# Reshaping a nanobody against a CHAD domain

The binder covers a helical surface on a CHAD domain-containing protein from Cyanophyceae, where exposed hydrophobic side chains lie among arginines, glutamines and acidic residues. Every structure and outcome here comes from computational prediction, and none has been confirmed by experiment.

Target sequence: MLRRNVQLMQPLLAEFRAACVELGLKLPASTPQIDRQVAQILTARGRLAKLHRQIQRYLIREMPPPMRQQLHTLLHSTSDLLQLADSLVFLAEEYPLDPEGSIACSRRLHLHKINVLAQMQRSLPLAIDTNAIGS

Starting nanobody: DVQLVESGGGLVQAGGSLGLSCAASGTISGILSMGWYRQAPGKQREMVATSYGRRYTIYADSAKGRFTISRDNAKNTVYLQMNSLKPEDTAVYYCNYERREYNGYYEDYWGQGTQVTVSS

Numbering runs sequentially along each chain rather than following an antibody scheme, and residues are the binder's unless marked as the target's.

All three binding loops reach the target at the start. In CDR1, Ile31 rests on target Asp86 and Phe90. CDR2 covers target Leu42, Val89 and Glu93, while CDR3 extends from target Arg45 and Arg53 to Leu75 and Gln83. Each step is compared with the working design, the best one so far.

## Step 1: Leu32 to Arg, Tyr56 to Thr

This pair is favored by the calculation and becomes the working design. Tyr56 lies against target Val38, Leu42, Val89 and Glu93; the smaller threonine trades that packing for hydrogen bonds to the glutamate. Tyr52 also settles against target Asp86 and Val89. Position 32 makes no lasting contact in either form, though its contribution cannot be separated out.

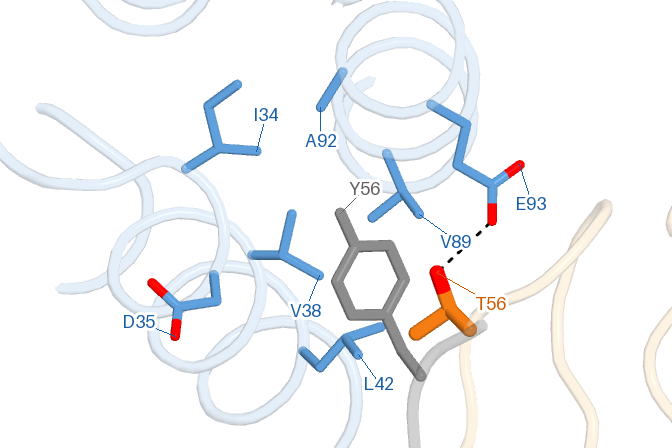
Tyr56 to Thr near target Val38, Val89 and Glu93, with the old side chain gray, the new one orange and target residues blue. In every panel, a dashed line is a polar contact in that particular model; the text counts only contacts that most of the models share.

## Step 2: Ile31 to Lys, Glu98 to Leu

These substitutions are predicted to be very harmful and are dropped. Glu98 forms salt bridges with target Arg45 and Arg53, which uncharged leucine cannot replace, and Tyr52 loses hydrogen bonds to target Arg45 and Asp86. Lys31 reaches target Phe90, which Ile31 no longer holds steadily, but this apparently does not compensate.

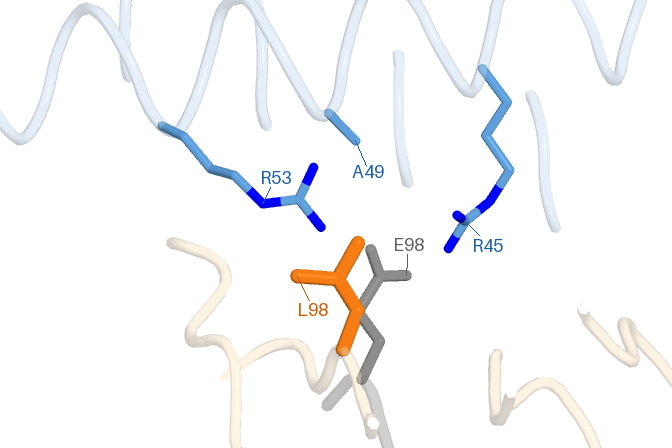
Glu98 to Leu beside target Arg45, Ala49 and Arg53.

## Step 3: Tyr52 to Arg, Thr56 to Ile

The calculation strongly disfavors this pair, so the working design stands. The variant cannot be placed reliably, leaving explanations tentative. Arginine would put positive charge where tyrosine meets target Arg45, and isoleucine lacks threonine's hydroxyl for bonding to target Glu93.

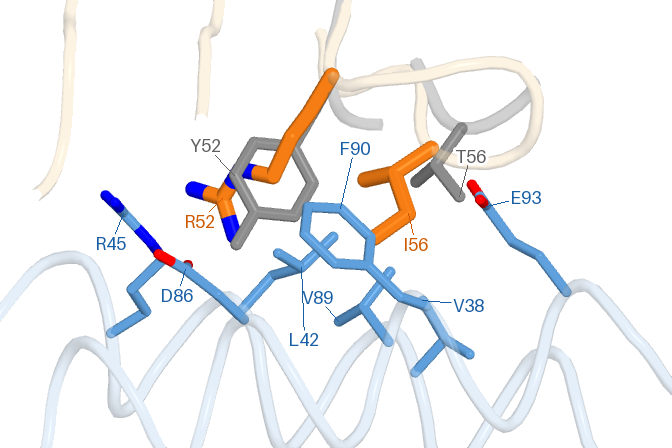
Tyr52 to Arg and Thr56 to Ile, overlaid on the earlier pose near target Arg45 and Glu93.

## Step 4: Asn103 to Lys, Tyr106 to Phe

Predicted to be very harmful, this combination is discarded. Asn103 only grazes target His76, whereas Tyr106 sits against target His52, Ser79 and Leu82 and hydrogen-bonds to target Asp86 and the Gln83 backbone. Phenylalanine removes its hydroxyl, but with paired changes and no dependable structure, the cause is unresolved.

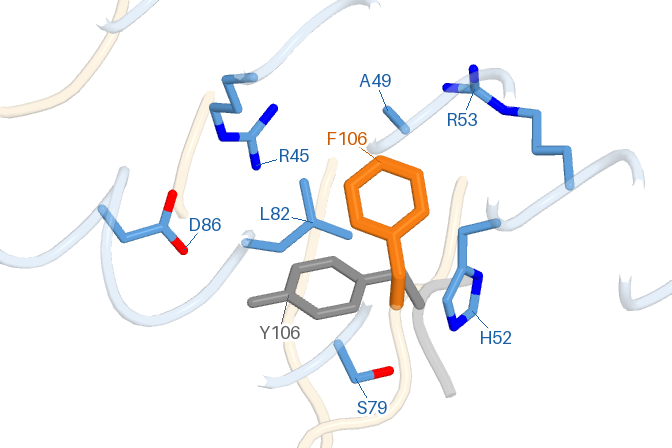
Tyr106 to Phe among target His52, Ser79, Leu82 and Asp86.

## Step 5: Gly53 to Ile, Glu98 to Ile, Tyr105 to Phe

The trio is heavily disfavored and is not kept. No trustworthy arrangement of the complex emerges. Ile98 cannot form the glutamate's salt bridges, and Ile53 may crowd target Phe90 and Glu93, which glycine just brushes. Whether Phe105 preserves tyrosine's packing against target Gln56 and Leu75 is unknown.

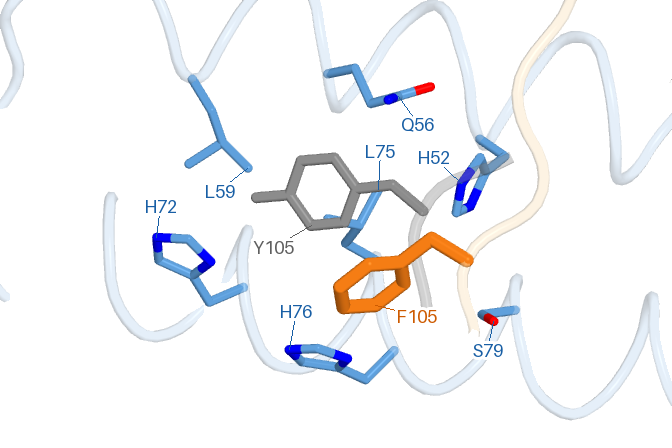
Tyr105 to Phe, overlaid on the earlier pose near target Gln56 and Leu75.

## Step 6: Gly104 to Thr, Asp108 to Tyr

The prediction is one of considerable harm, and neither substitution stays. Position 104 keeps its backbone hydrogen bond to target Ser79. Tyr108 leans on target His52 and Arg53 but gives up aspartate's salt bridge to that arginine, suggesting that charge matters more here than bulk. Tyr52 also loses its hydrogen bonds.

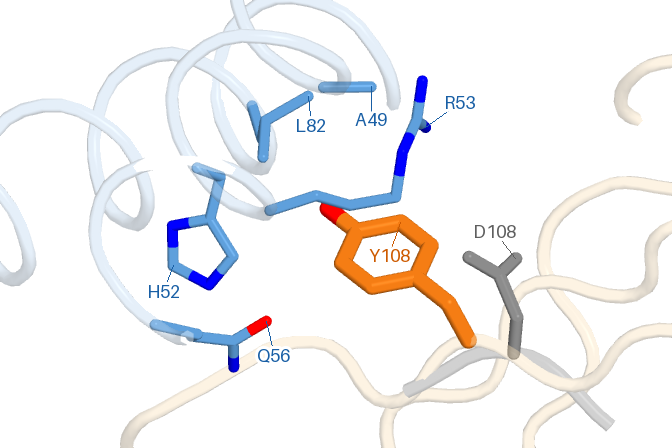
Asp108 to Tyr beside target His52 and Arg53.

## Step 7: Gly53 to Ala, Tyr106 to Phe

This variant is strongly disfavored by the calculation and set aside. Ala53 gains packing against target Phe90. Phe106 retains the backbone bond to target His52 but loses the hydrogen bonds to target Gln83 and Asp86. Tyr105 and Glu107 both let go of target Gln56, so a wider shift in CDR3 may contribute.

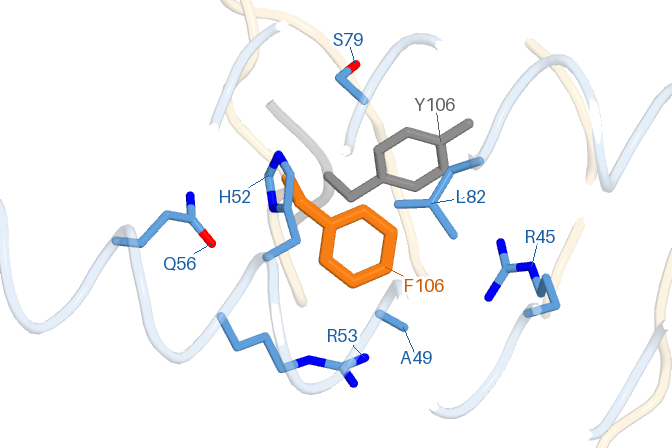
Tyr106 to Phe near target His52, Gln56 and Leu82.

## Step 8: Ile28 to Thr, Tyr102 to Pro, Tyr105 to Leu

Together these are predicted to be helpful, and all enter the working design. Leu105 keeps tyrosine's hydrophobic contact with target Leu75, though not the contact with target Gln56. Positions 28 and 102 have no stable partners before or after. Elsewhere, Arg32, Arg54 and Thr56 gain packing against target Asp86, Phe90 and Val89 respectively, while Tyr52 loses its hydrogen bonds. Proline may stiffen CDR3, but the contacts offer no clear explanation.

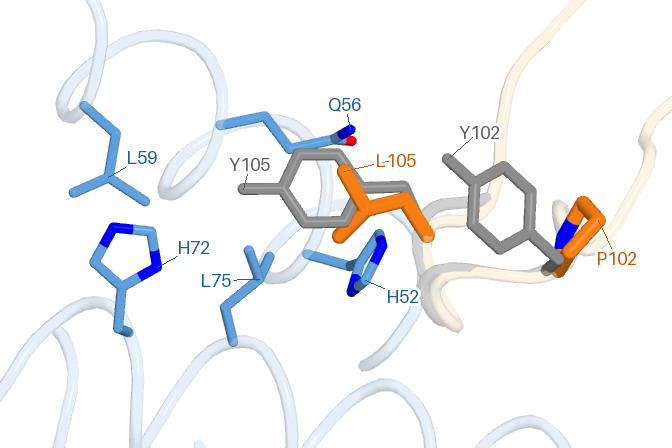
Tyr105 to Leu and Tyr102 to Pro, with target Gln56, Leu59 and Leu75.

## Step 9: Arg32 to Leu, Thr56 to Tyr

Restoring these starting residues is disfavored, so Arg32 and Thr56 remain. Leucine only skims target Asp86, where arginine makes fuller contact. Tyrosine reaches target Val38 but forfeits the hydrogen bonds to target Glu93. As in step 1, polar partners seem to suit this acidic stretch.

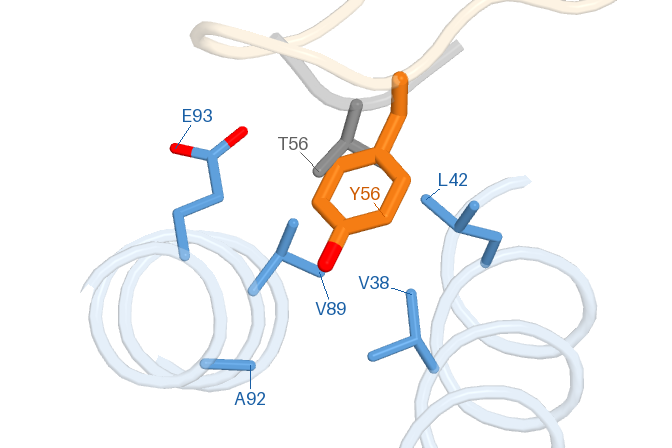
Thr56 to Tyr near target Val38, Val89 and Glu93.

## Step 10: Gly30 to Asn, Tyr106 to Phe

The calculation favors this pair, and both are carried forward. Position 30 makes no steady contact either way. Phe106 gives up hydrogen bonds to target Gln83 and Asp86, keeps its backbone bond to target His52, and extends its packing from target Leu82 to Ser79 and Gln83.

The hydroxyl is therefore dispensable in this setting. The losses in steps 4 and 7 may reflect the accompanying substitutions or the earlier loop sequence.

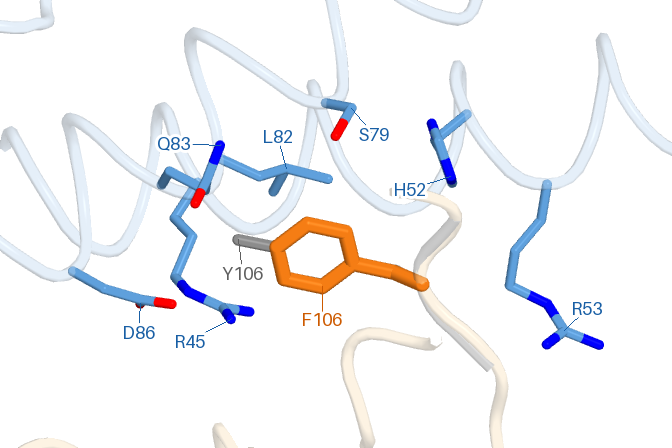
Tyr106 to Phe among target Ser79, Leu82, Gln83 and Asp86.

## Step 11: Phe106 to His, Asp108 to Asn

These changes are predicted to be harmful and are left behind. His106 still meets target Ser79 and Leu82 but loses target Gln83. Asn108 resembles aspartate without the charge, and the salt bridge to target Arg53 disappears. This fits step 6, although neither step isolates position 108.

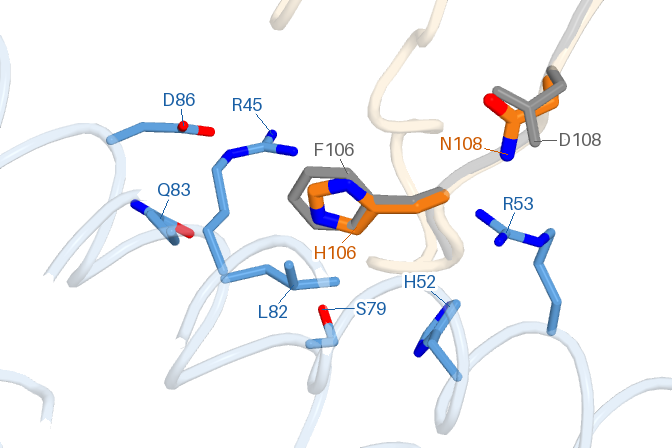
Phe106 to His and Asp108 to Asn, with target Arg53, Leu82 and Gln83.

## Step 12: Arg54 to Phe, Leu105 to Asn

The pair is disfavored, leaving the working design unchanged. Phe54 preserves contact with target Phe90 and the backbone bond to target Glu93, but cannot reproduce arginine's salt bridge with target Glu94. Polar Asn105 scarcely reaches target Leu75. Either loss could account for the result.

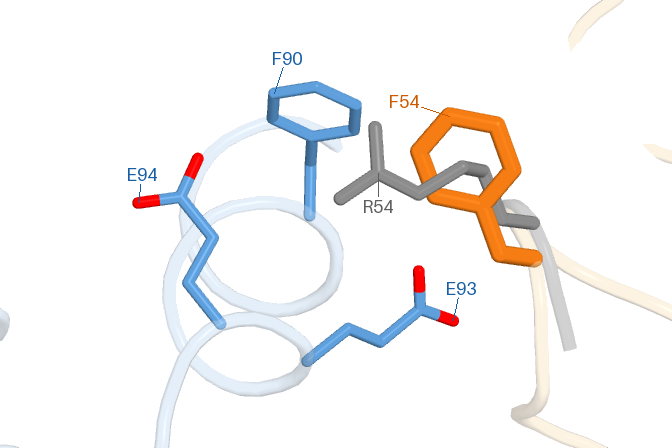
Arg54 to Phe beside target Phe90, Glu93 and Glu94.

## Step 13: Arg32 to Val, Gly53 to Asn, Phe106 to Leu

This set is predicted to be very harmful and is not adopted. Valine removes the salt bridge that Arg32 now makes with target Asp86, and Asn53 adds only glancing contact. Leu106 holds target Leu82 alone, losing the ring's broader packing and the backbone bond to target His52. Arg100 pairs with target Asp86 but comes near target Arg45, where repulsion is likely.

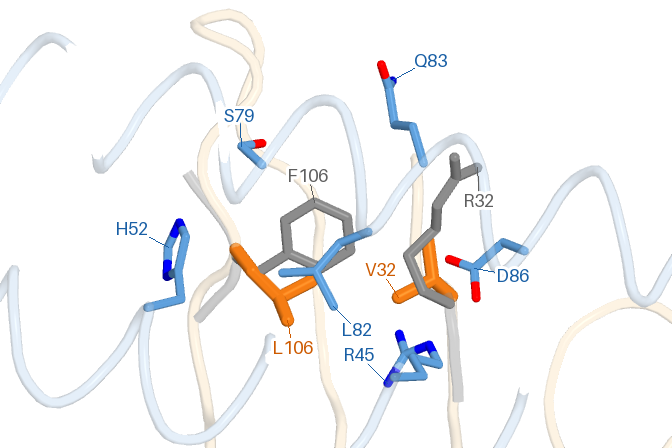
Phe106 to Leu and Arg32 to Val, with target Arg45, Leu82 and Asp86.

## Step 14: Tyr52 to Asp, Ile58 to Phe

Strongly disfavored by the calculation, this pair is also dropped. Tyr52 and Ile58 both rest on target Leu42. A short acid may uncover that leucine, and phenylalanine may fit poorly, but the variant's placement is too uncertain to tell.

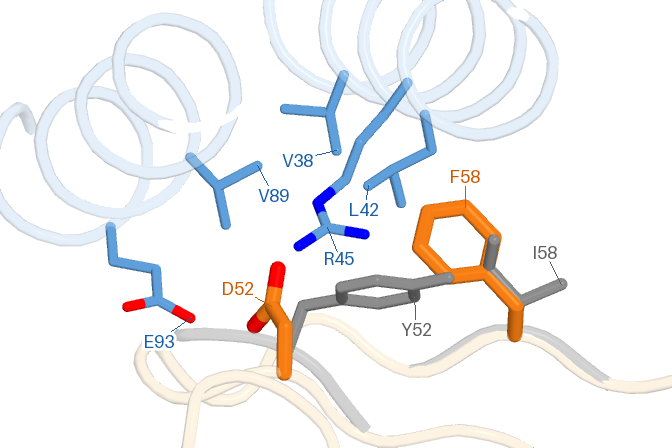
Tyr52 to Asp and Ile58 to Phe, overlaid on the earlier pose near target Leu42 and Arg45.

## Step 15: Tyr52 to Glu, Thr56 to Ser

The calculation predicts substantial harm, and the working design is retained. Glu52 still touches target Leu42 and gains a salt bridge to target Arg45, yet it also approaches negatively charged target Asp86, which may cancel the benefit. Ser56 keeps the hydrogen bonds to target Glu93 but, lacking threonine's methyl group, loses contact with target Val89.

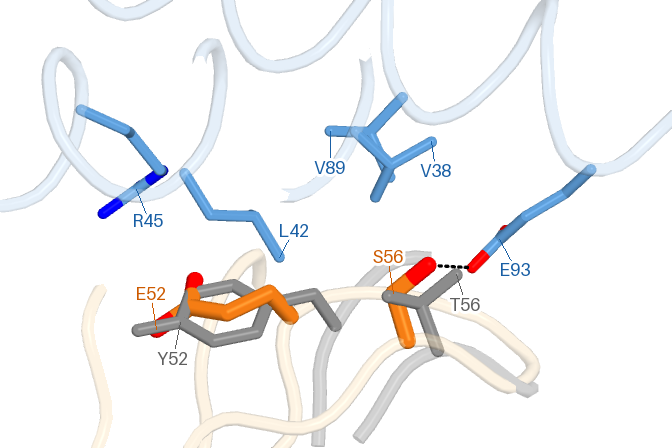
Thr56 to Ser and Tyr52 to Glu near target Leu42, Arg45, Val89 and Glu93.

## The resulting design

The best design is the one from step 10, strongly favored over the start and with a confidently predicted interface. It carries Ile28 to Thr, Gly30 to Asn, Leu32 to Arg, Tyr56 to Thr, Tyr102 to Pro, Tyr105 to Leu and Tyr106 to Phe.

Final sequence: DVQLVESGGGLVQAGGSLGLSCAASGTTSNIRSMGWYRQAPGKQREMVATSYGRRTTIYADSAKGRFTISRDNAKNTVYLQMNSLKPEDTAVYYCNYERREPNGLFEDYWGQGTQVTVSS

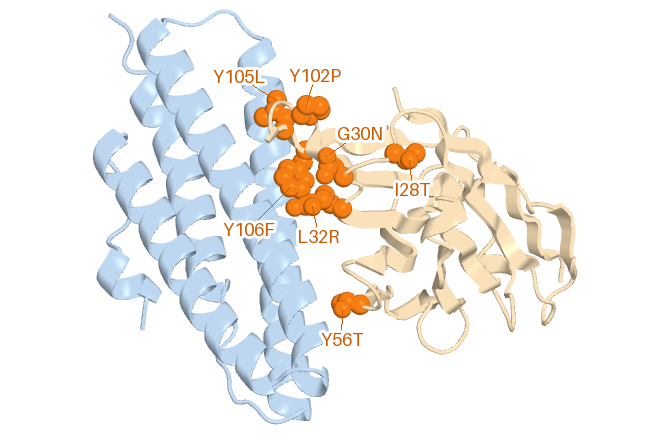
The final complex, with the target pale blue, the binder pale orange and side chains that differ from the start as orange spheres.

## What this target wants from a binder

Since every step combines substitutions, preferences at single positions are inferences. The predictions favor matched charges: acids at 98 and 108 facing target Arg45 and Arg53, and arginines at 32 and 54 facing target Asp86 and Glu94.

In CDR2, they favor Tyr52 and Ile58 over target Leu42, along with Thr56, which both bonds to target Glu93 and touches target Val89. In CDR3, they favor a hydrophobic residue at 105 against target Leu75 and a phenyl ring at 106 against target Ser79, Leu82 and Gln83.

The calculation disfavors designs that neutralize the paired acids, put either charge at 52, enlarge Gly53, or place histidine or leucine at 106. On this mixed surface, a new salt bridge does not ensure a better prediction, particularly when a like charge sits nearby.